# Nanobody mutations against an archaeal GST N-terminal domain-containing protein

Target, a GST N-terminal domain-containing protein from Candidatus Bathyarchaeota archaeon: MNDYVFKRSVRSIIRLTVRVLHRRLLVQMDSTKMRPRVYTLPDCPHCEALKGWLKVRGVEFEERAFDTDVQLEFIMRNMFGNPPILEVGSRVIPSEELFVDEALDEEKLREVLESEEE

Starting nanobody, numbered sequentially along the chain: QVQLQESGGGLVQAGGSLRLSCAASGSISSFSMHGWYRQAPGKQRELLASIYSGGITLYADSVKDRFTISRDNAKNTVYLQINSLKPEDTAVYYCNSAVYLSSGTSEQYWGQGTQVTVSS

All structures and binding effects described here were computed, and none was measured.

## CDR3 and the target's Glu97

Step 1 combined Tyr59Phe and Tyr100Arg, and predicted affinity was essentially unchanged from the starting design, which remained the reference. Tyr100 had rested against the target's Pro94, Glu96 and Glu97 and hydrogen-bonded to Glu97. Arginine kept the Pro94 contact, formed a salt bridge with Glu97 and bonded to the Phe80 backbone, apparently an even trade for the aromatic ring. Binder position 59 only grazed the target's Thr68 with either residue.

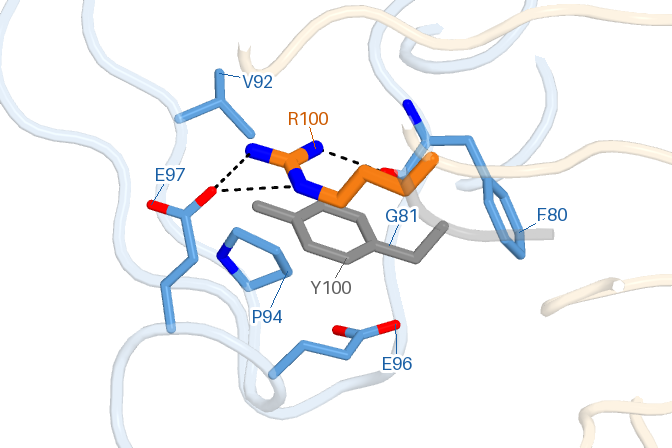
Tyr100Arg near the target's Phe80, Pro94, Glu96 and Glu97, with the old side chain in gray, the new one in orange and target residues in blue. These views use one predicted model apiece and draw its polar contacts as dashes; some don't hold up in repeat predictions, and the text doesn't count them.

In step 2, Ser32Asn with Tyr100Arg was predicted to bind about as well as the reference. Ser32 in CDR1 had only brushed the target, whereas asparagine lay against its Phe80. Arg100 again paired with Glu97 and also leaned on Phe80. The salt bridge brought no evident benefit, perhaps because exposed charges are already well solvated, and neither mutation was kept.

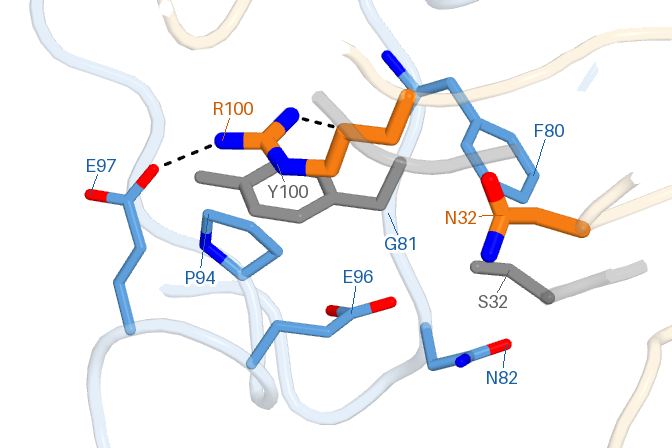
Tyr100Arg and Ser32Asn with the target's Phe80, Asn82, Pro94, Glu96 and Glu97.

## CDR1, CDR2 and the target loop around Phe80

Step 3 introduced Tyr52Phe and Gly104Ser, and predicted affinity was higher. Without its hydroxyl, the CDR2 ring gave up a hydrogen bond to the target's Gln71. It stayed against Phe66, Gln71 and Pro83 but exchanged Phe80 for Asn82. In CDR3, Ser104 lost the backbone bond that glycine had made with Phe80, while the binder's Ser32 gained hydrogen bonds to Phe80 and Asn82. The loops may have settled into a better fit, although neither mutation could be credited alone. Both entered the reference.

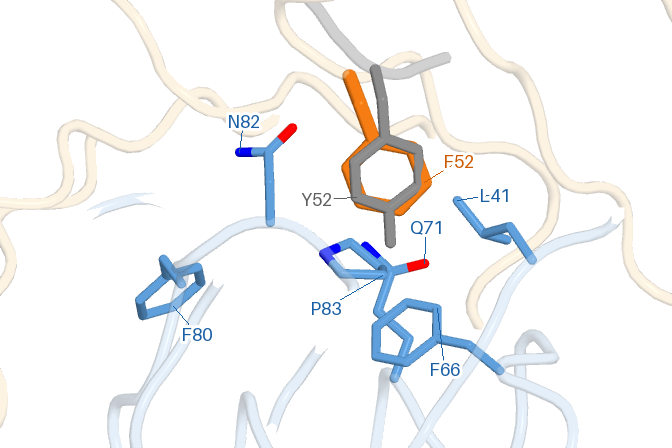
Tyr52Phe among the target's Leu41, Phe66, Gln71, Phe80, Asn82 and Pro83.

Ser32Phe and Ser102His, in step 4, made little difference to predicted affinity and were dropped. Phenylalanine lost serine's bonds to the target's Phe80 and Asn82 and found no lasting contact. New hydrogen bonds from the binder's Gln108 to the target's Ile75 backbone and Asn78 may have compensated. His102, like serine, scarcely reached Glu97.

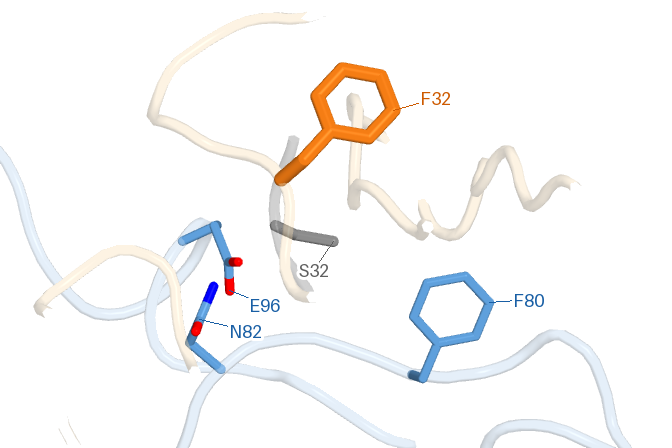
Ser32Phe beside the target's Phe80, Asn82 and Glu96.

Step 5 tested Ser32Gln alone, and the variant was predicted to bind much like the reference. The longer side chain rested on the target's Asn82 in place of serine's hydrogen bonds, while the binder's Gln108 bonded to the backbone of the target's Ile75. The Ser32 bonds thus seemed replaceable, though serine was retained.

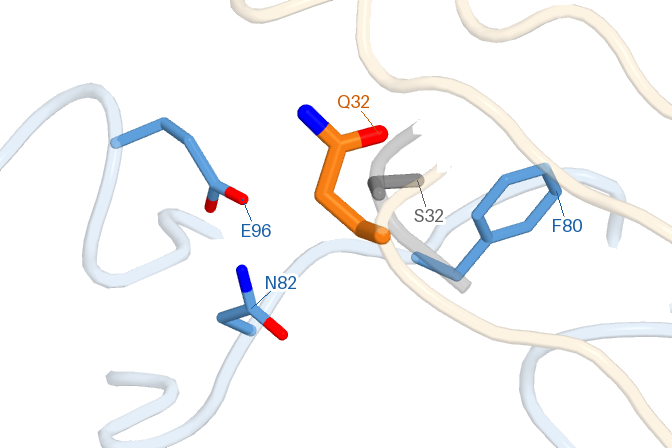
Ser32Gln with the target's Phe80, Asn82 and Glu96.

In step 6, Tyr59Asp with Ser106Glu was predicted to bind worse and was discarded. Asp59 remained marginal to the target's Thr68, and Glu106 lay against Phe80 as serine had, but the binder's Ser32 lost its bonds to Phe80 and Asn82. Holding a carboxylate against a nonpolar ring may have been costly, although the two new acids were not tested separately.

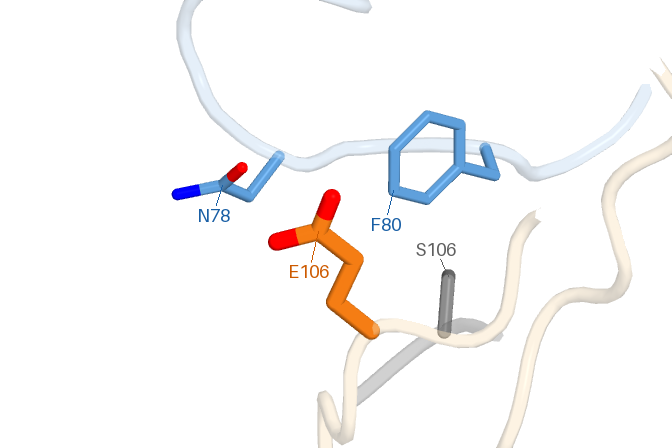
Ser106Glu near the target's Asn78 and Phe80, with the old binder laid onto the new pose.

Step 7 paired Ile56Pro with Ser106Gly, giving higher predicted affinity. Proline preserved isoleucine's contact with the target's Leu41, while glycine withdrew from Phe80 and only skimmed it and Asn78. The contacts did not explain the gain. Proline may have stiffened CDR2, or glycine may have eased the path of CDR3. Both mutations were carried forward.

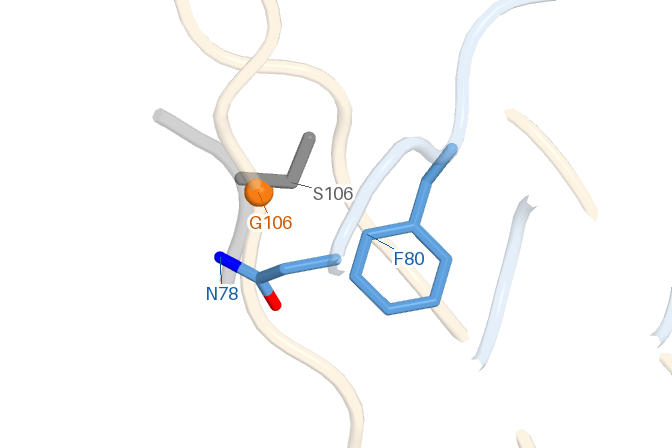
Ser106Gly beside the target's Asn78 and Phe80.

With Ser32Asp and Tyr59Met in step 8, predicted affinity was far lower, and the reference stood. Aspartate lost serine's bond to the target's Phe80 backbone and placed a negative charge near Glu96. Met59 stayed at the fringe of Thr68. Because uncharged replacements at position 32 had been tolerated, repulsion was the likeliest cause, though the methionine could not be excluded.

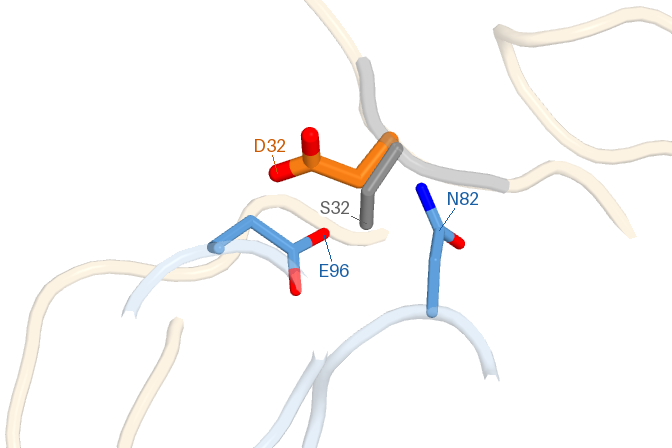
Ser32Asp near the target's Asn82 and Glu96, with the old binder laid onto the new pose.

## CDR2 and the surface around Leu41, Phe66 and Asn82

Step 9, Phe52Ser, left predicted affinity about the same and was not adopted. Phenylalanine had nestled among the target's Leu41, Phe66, Gln71, Asn82 and Pro83, whereas serine made only glancing contact with Gln71 and Asn82. The binder's Met33 and Tyr37 gained packing against the target's helix at Ile75 and Leu72, respectively, which may have offset the missing ring.

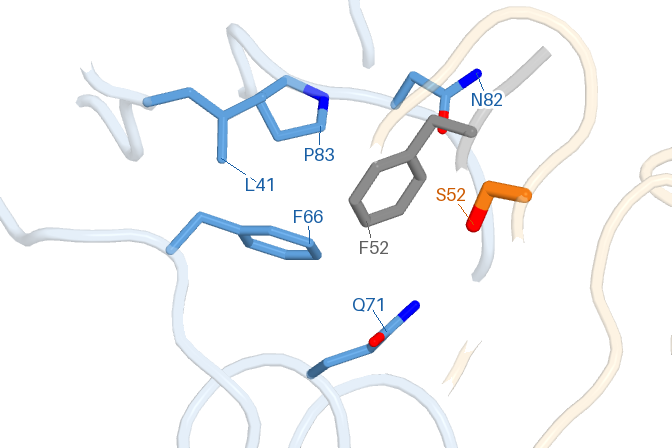
Phe52Ser with the target's Leu41, Phe66, Gln71, Asn82 and Pro83.

The step 10 variant, Phe52Leu with Leu58Tyr, was predicted to bind worse and was set aside. Leu52 retained only a faint contact with the target's Asn82. Leu58 had lain along Phe66, Asp67 and Thr68, but tyrosine met Leu41 and Gln71 instead, and the binder's Ser32 and Met33 lost hold of the target's Phe80. Since serine had been tolerated at position 52, the bulkier residue at 58 was a plausible, though unproven, cause.

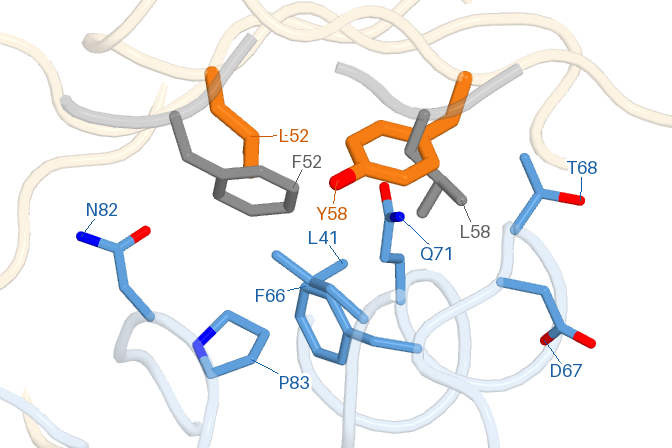
Leu58Tyr and Phe52Leu near the target's Leu41, Phe66, Asp67, Thr68, Gln71, Asn82 and Pro83.

In step 11, Phe52Trp alone was predicted to bind much worse and was rejected. The indole kept the target's Phe66, Gln71 and Asn82 but left Leu41 and Pro83 for Phe80 and Gly81, while the binder's Met33 lost its packing on Phe80. A site that accepted serine as well as phenylalanine may have lacked room for the larger ring system.

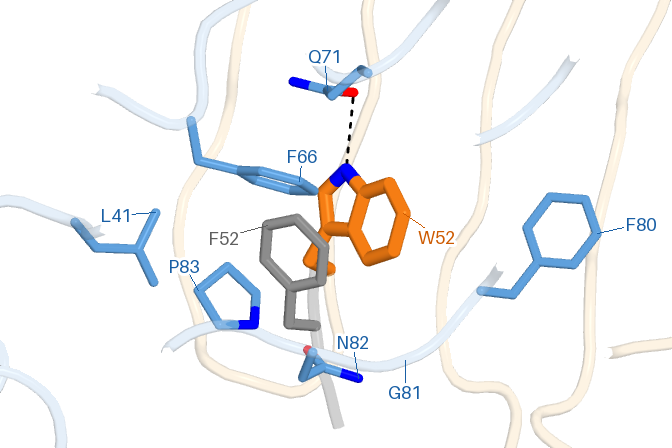
Phe52Trp among the target's Leu41, Phe66, Gln71, Phe80, Gly81, Asn82 and Pro83.

Step 12 combined Ser32Tyr and Ser53Arg, with no appreciable change in predicted affinity. Tyrosine spread across the target's Phe80, Gly81 and Asn82 and bonded to the backbone of Gly81 rather than Phe80. Arg53 forfeited serine's hydrogen bond to Asn82 and found no stable partner. Gains and losses may have cancelled, and both serines stayed.

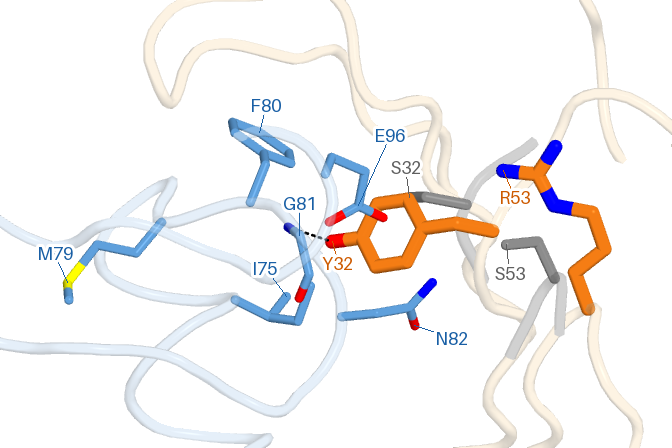
Ser32Tyr and Ser53Arg with the target's Ile75, Met79, Phe80, Gly81, Asn82 and Glu96.

Predicted affinity for Leu58Arg, in step 13, was far lower, and the mutation was not kept. The variant could not be placed reliably on the target, so its contacts were unknown. Leucine had sat against the target's Phe66, Asp67 and Thr68, and a long, charged side chain may have fitted poorly there despite the nearby aspartate.

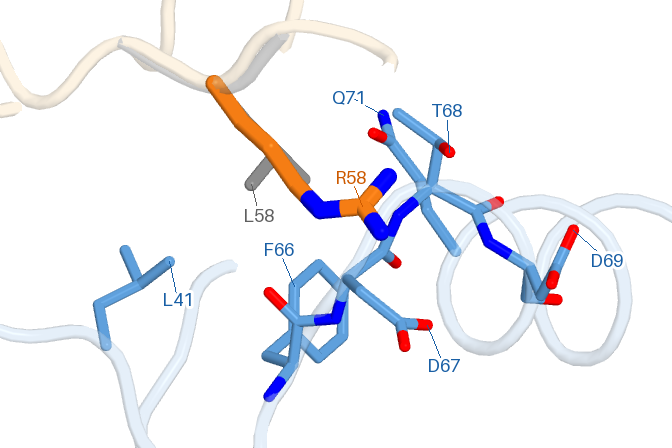
Leu58Arg near the target's Leu41, Phe66, Asp67, Thr68, Asp69 and Gln71, with the variant laid onto the earlier design's pose.

## The CDR3 tip and the edges of CDR2

Step 14 introduced Ser102Phe, which was predicted to bind neither better nor worse. Phenylalanine remained at the margin of the target's Glu97, like serine and histidine before it. This position seemed too peripheral for extra nonpolar surface to matter, and the reference was unchanged.

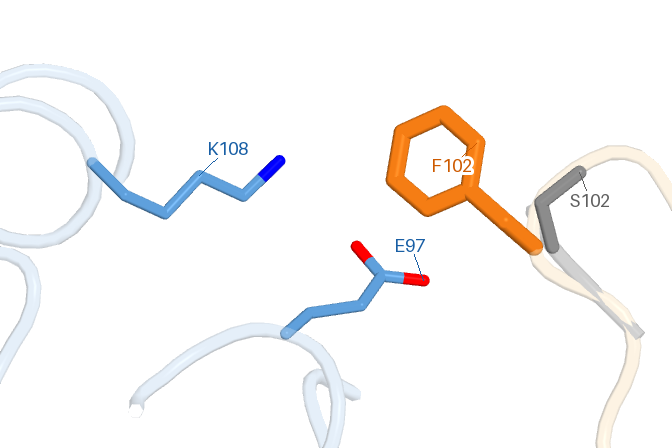
Ser102Phe with the target's Glu97 and Lys108.

In step 15, Leu58Ala was predicted to bind better and became part of the reference. Alanine relinquished the target's Phe66, Asp67 and Thr68 and touched Leu41 instead. The binder's Ser53 and Gly54 gained backbone hydrogen bonds to the target's Asn82, and Pro56 reached Cys44, although Ser32 and Met33 lost their contacts with Phe80. A small side chain probably let CDR2 seat more closely, consistent with the poorer predictions for variants carrying tyrosine or arginine here.

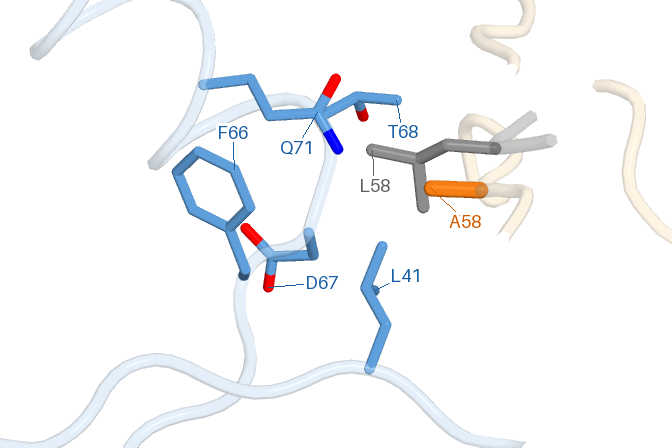
Leu58Ala beside the target's Leu41, Phe66, Asp67, Thr68 and Gln71.

Leu101Ile, in step 16, gave higher predicted affinity and was also carried forward. Neither residue made lasting contact with the target, so the effect was presumably indirect, perhaps through isoleucine's β-branch restricting CDR3. The binder's Ser32 and Met33 regained the target's Phe80, and Phe52 added Gly81, while Ser103 lost its backbone bond to the target's Glu97.

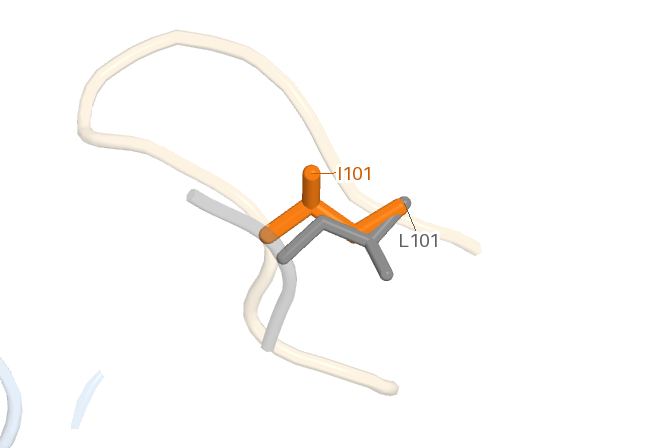
Leu101Ile, with no target residue close enough to be drawn.

Step 17 applied Phe52Trp to the updated reference, and predicted affinity was much lower. Tryptophan kept most of phenylalanine's partners but lost the target's Leu41. The binder's Met33, Pro56 and Tyr100 also came away from the target's Phe80, Pro83 and Met79, respectively. As in step 11, the large ring appeared to disturb the surrounding packing, and Phe52 was retained.

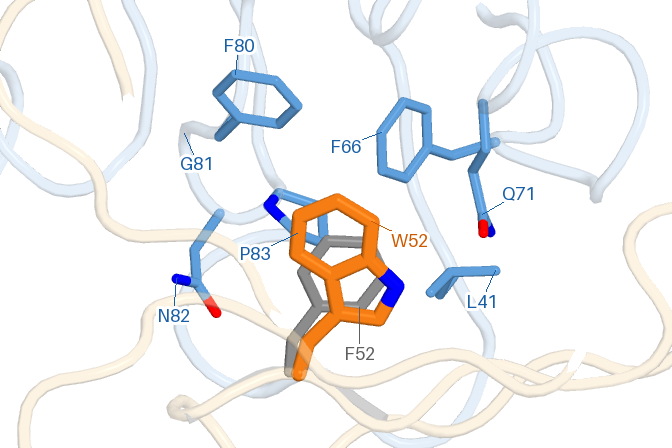
Phe52Trp with the target's Leu41, Phe66, Gln71, Phe80, Gly81, Asn82 and Pro83.

In step 18, Gly54Leu with Tyr59Glu was predicted to bind about as well as the reference, and neither was adopted. Leu54 preserved glycine's backbone bond to the target's Asn82 and added packing against His46 and Asn82, without evident benefit. Glu59 only grazed Thr68, and its tolerance suggested that Ser106Glu, more than the acid at position 59, had been the liability in step 6.

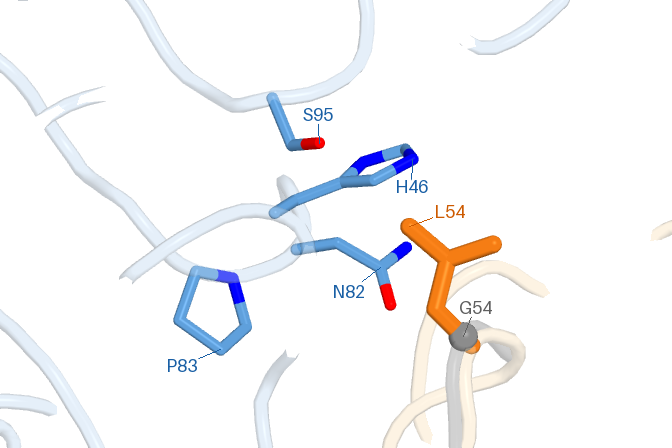
Gly54Leu near the target's His46, Asn82, Pro83 and Ser95.

## The resulting interface

The best design was that of step 16, carrying Tyr52Phe, Ile56Pro, Leu58Ala, Leu101Ile, Gly104Ser and Ser106Gly. It was predicted to bind far better than the starting nanobody, with a confidently modelled interface.

Final nanobody: QVQLQESGGGLVQAGGSLRLSCAASGSISSFSMHGWYRQAPGKQRELLASIFSGGPTAYADSVKDRFTISRDNAKNTVYLQINSLKPEDTAVYYCNSAVYISSSTGEQYWGQGTQVTVSS

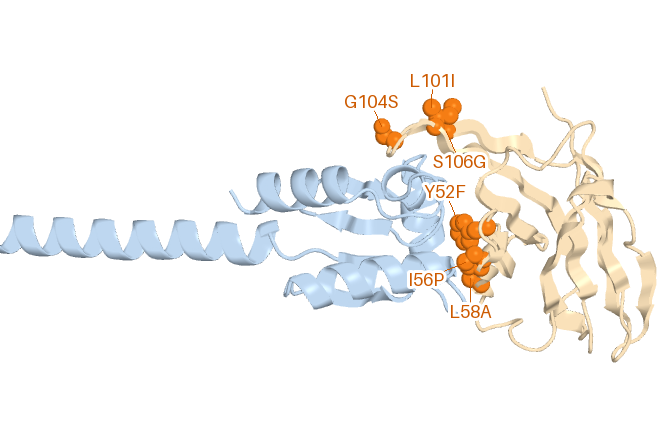
The whole final complex, with the target in pale blue, the binder in pale orange and side chains that differ from the start as orange spheres.

The predictions favored a binder that enclosed the target's loop from Asn78 to Pro83. Met33, Ala98, Tyr100 and Gln108 packed around the target's Phe80, while Ser32, Ser53 and Gly54 hydrogen-bonded to Asn82 and the Thr105 backbone bonded to Asn78. Tyr100 also bridged to the target's Pro94, Glu96 and Glu97, where arginine appeared to be an equal substitute. On the target's helix, Leu47 covered Thr68 and Leu72, and Ser50 bonded to Gln71.

Against the target's Leu41, Phe66 and Pro83, the models preferred a compact CDR2, with phenylalanine at 52, proline at 56 and alanine at 58, although serine was tolerated at 52. Ile101 seemed to help without touching the target. Ser104 and Gly106, like Phe52 and Pro56, were introduced only in pairs, so their separate contributions remained uncertain. Position 32 accepted varied uncharged residues, and positions 59 and 102 appeared to matter little.

The predictions most clearly disfavored tryptophan at 52 and arginine at 58. Less certainly, because each came with another mutation, they argued against tyrosine at 58, aspartate at 32 near the target's Glu96, and glutamate at 106 against its Phe80.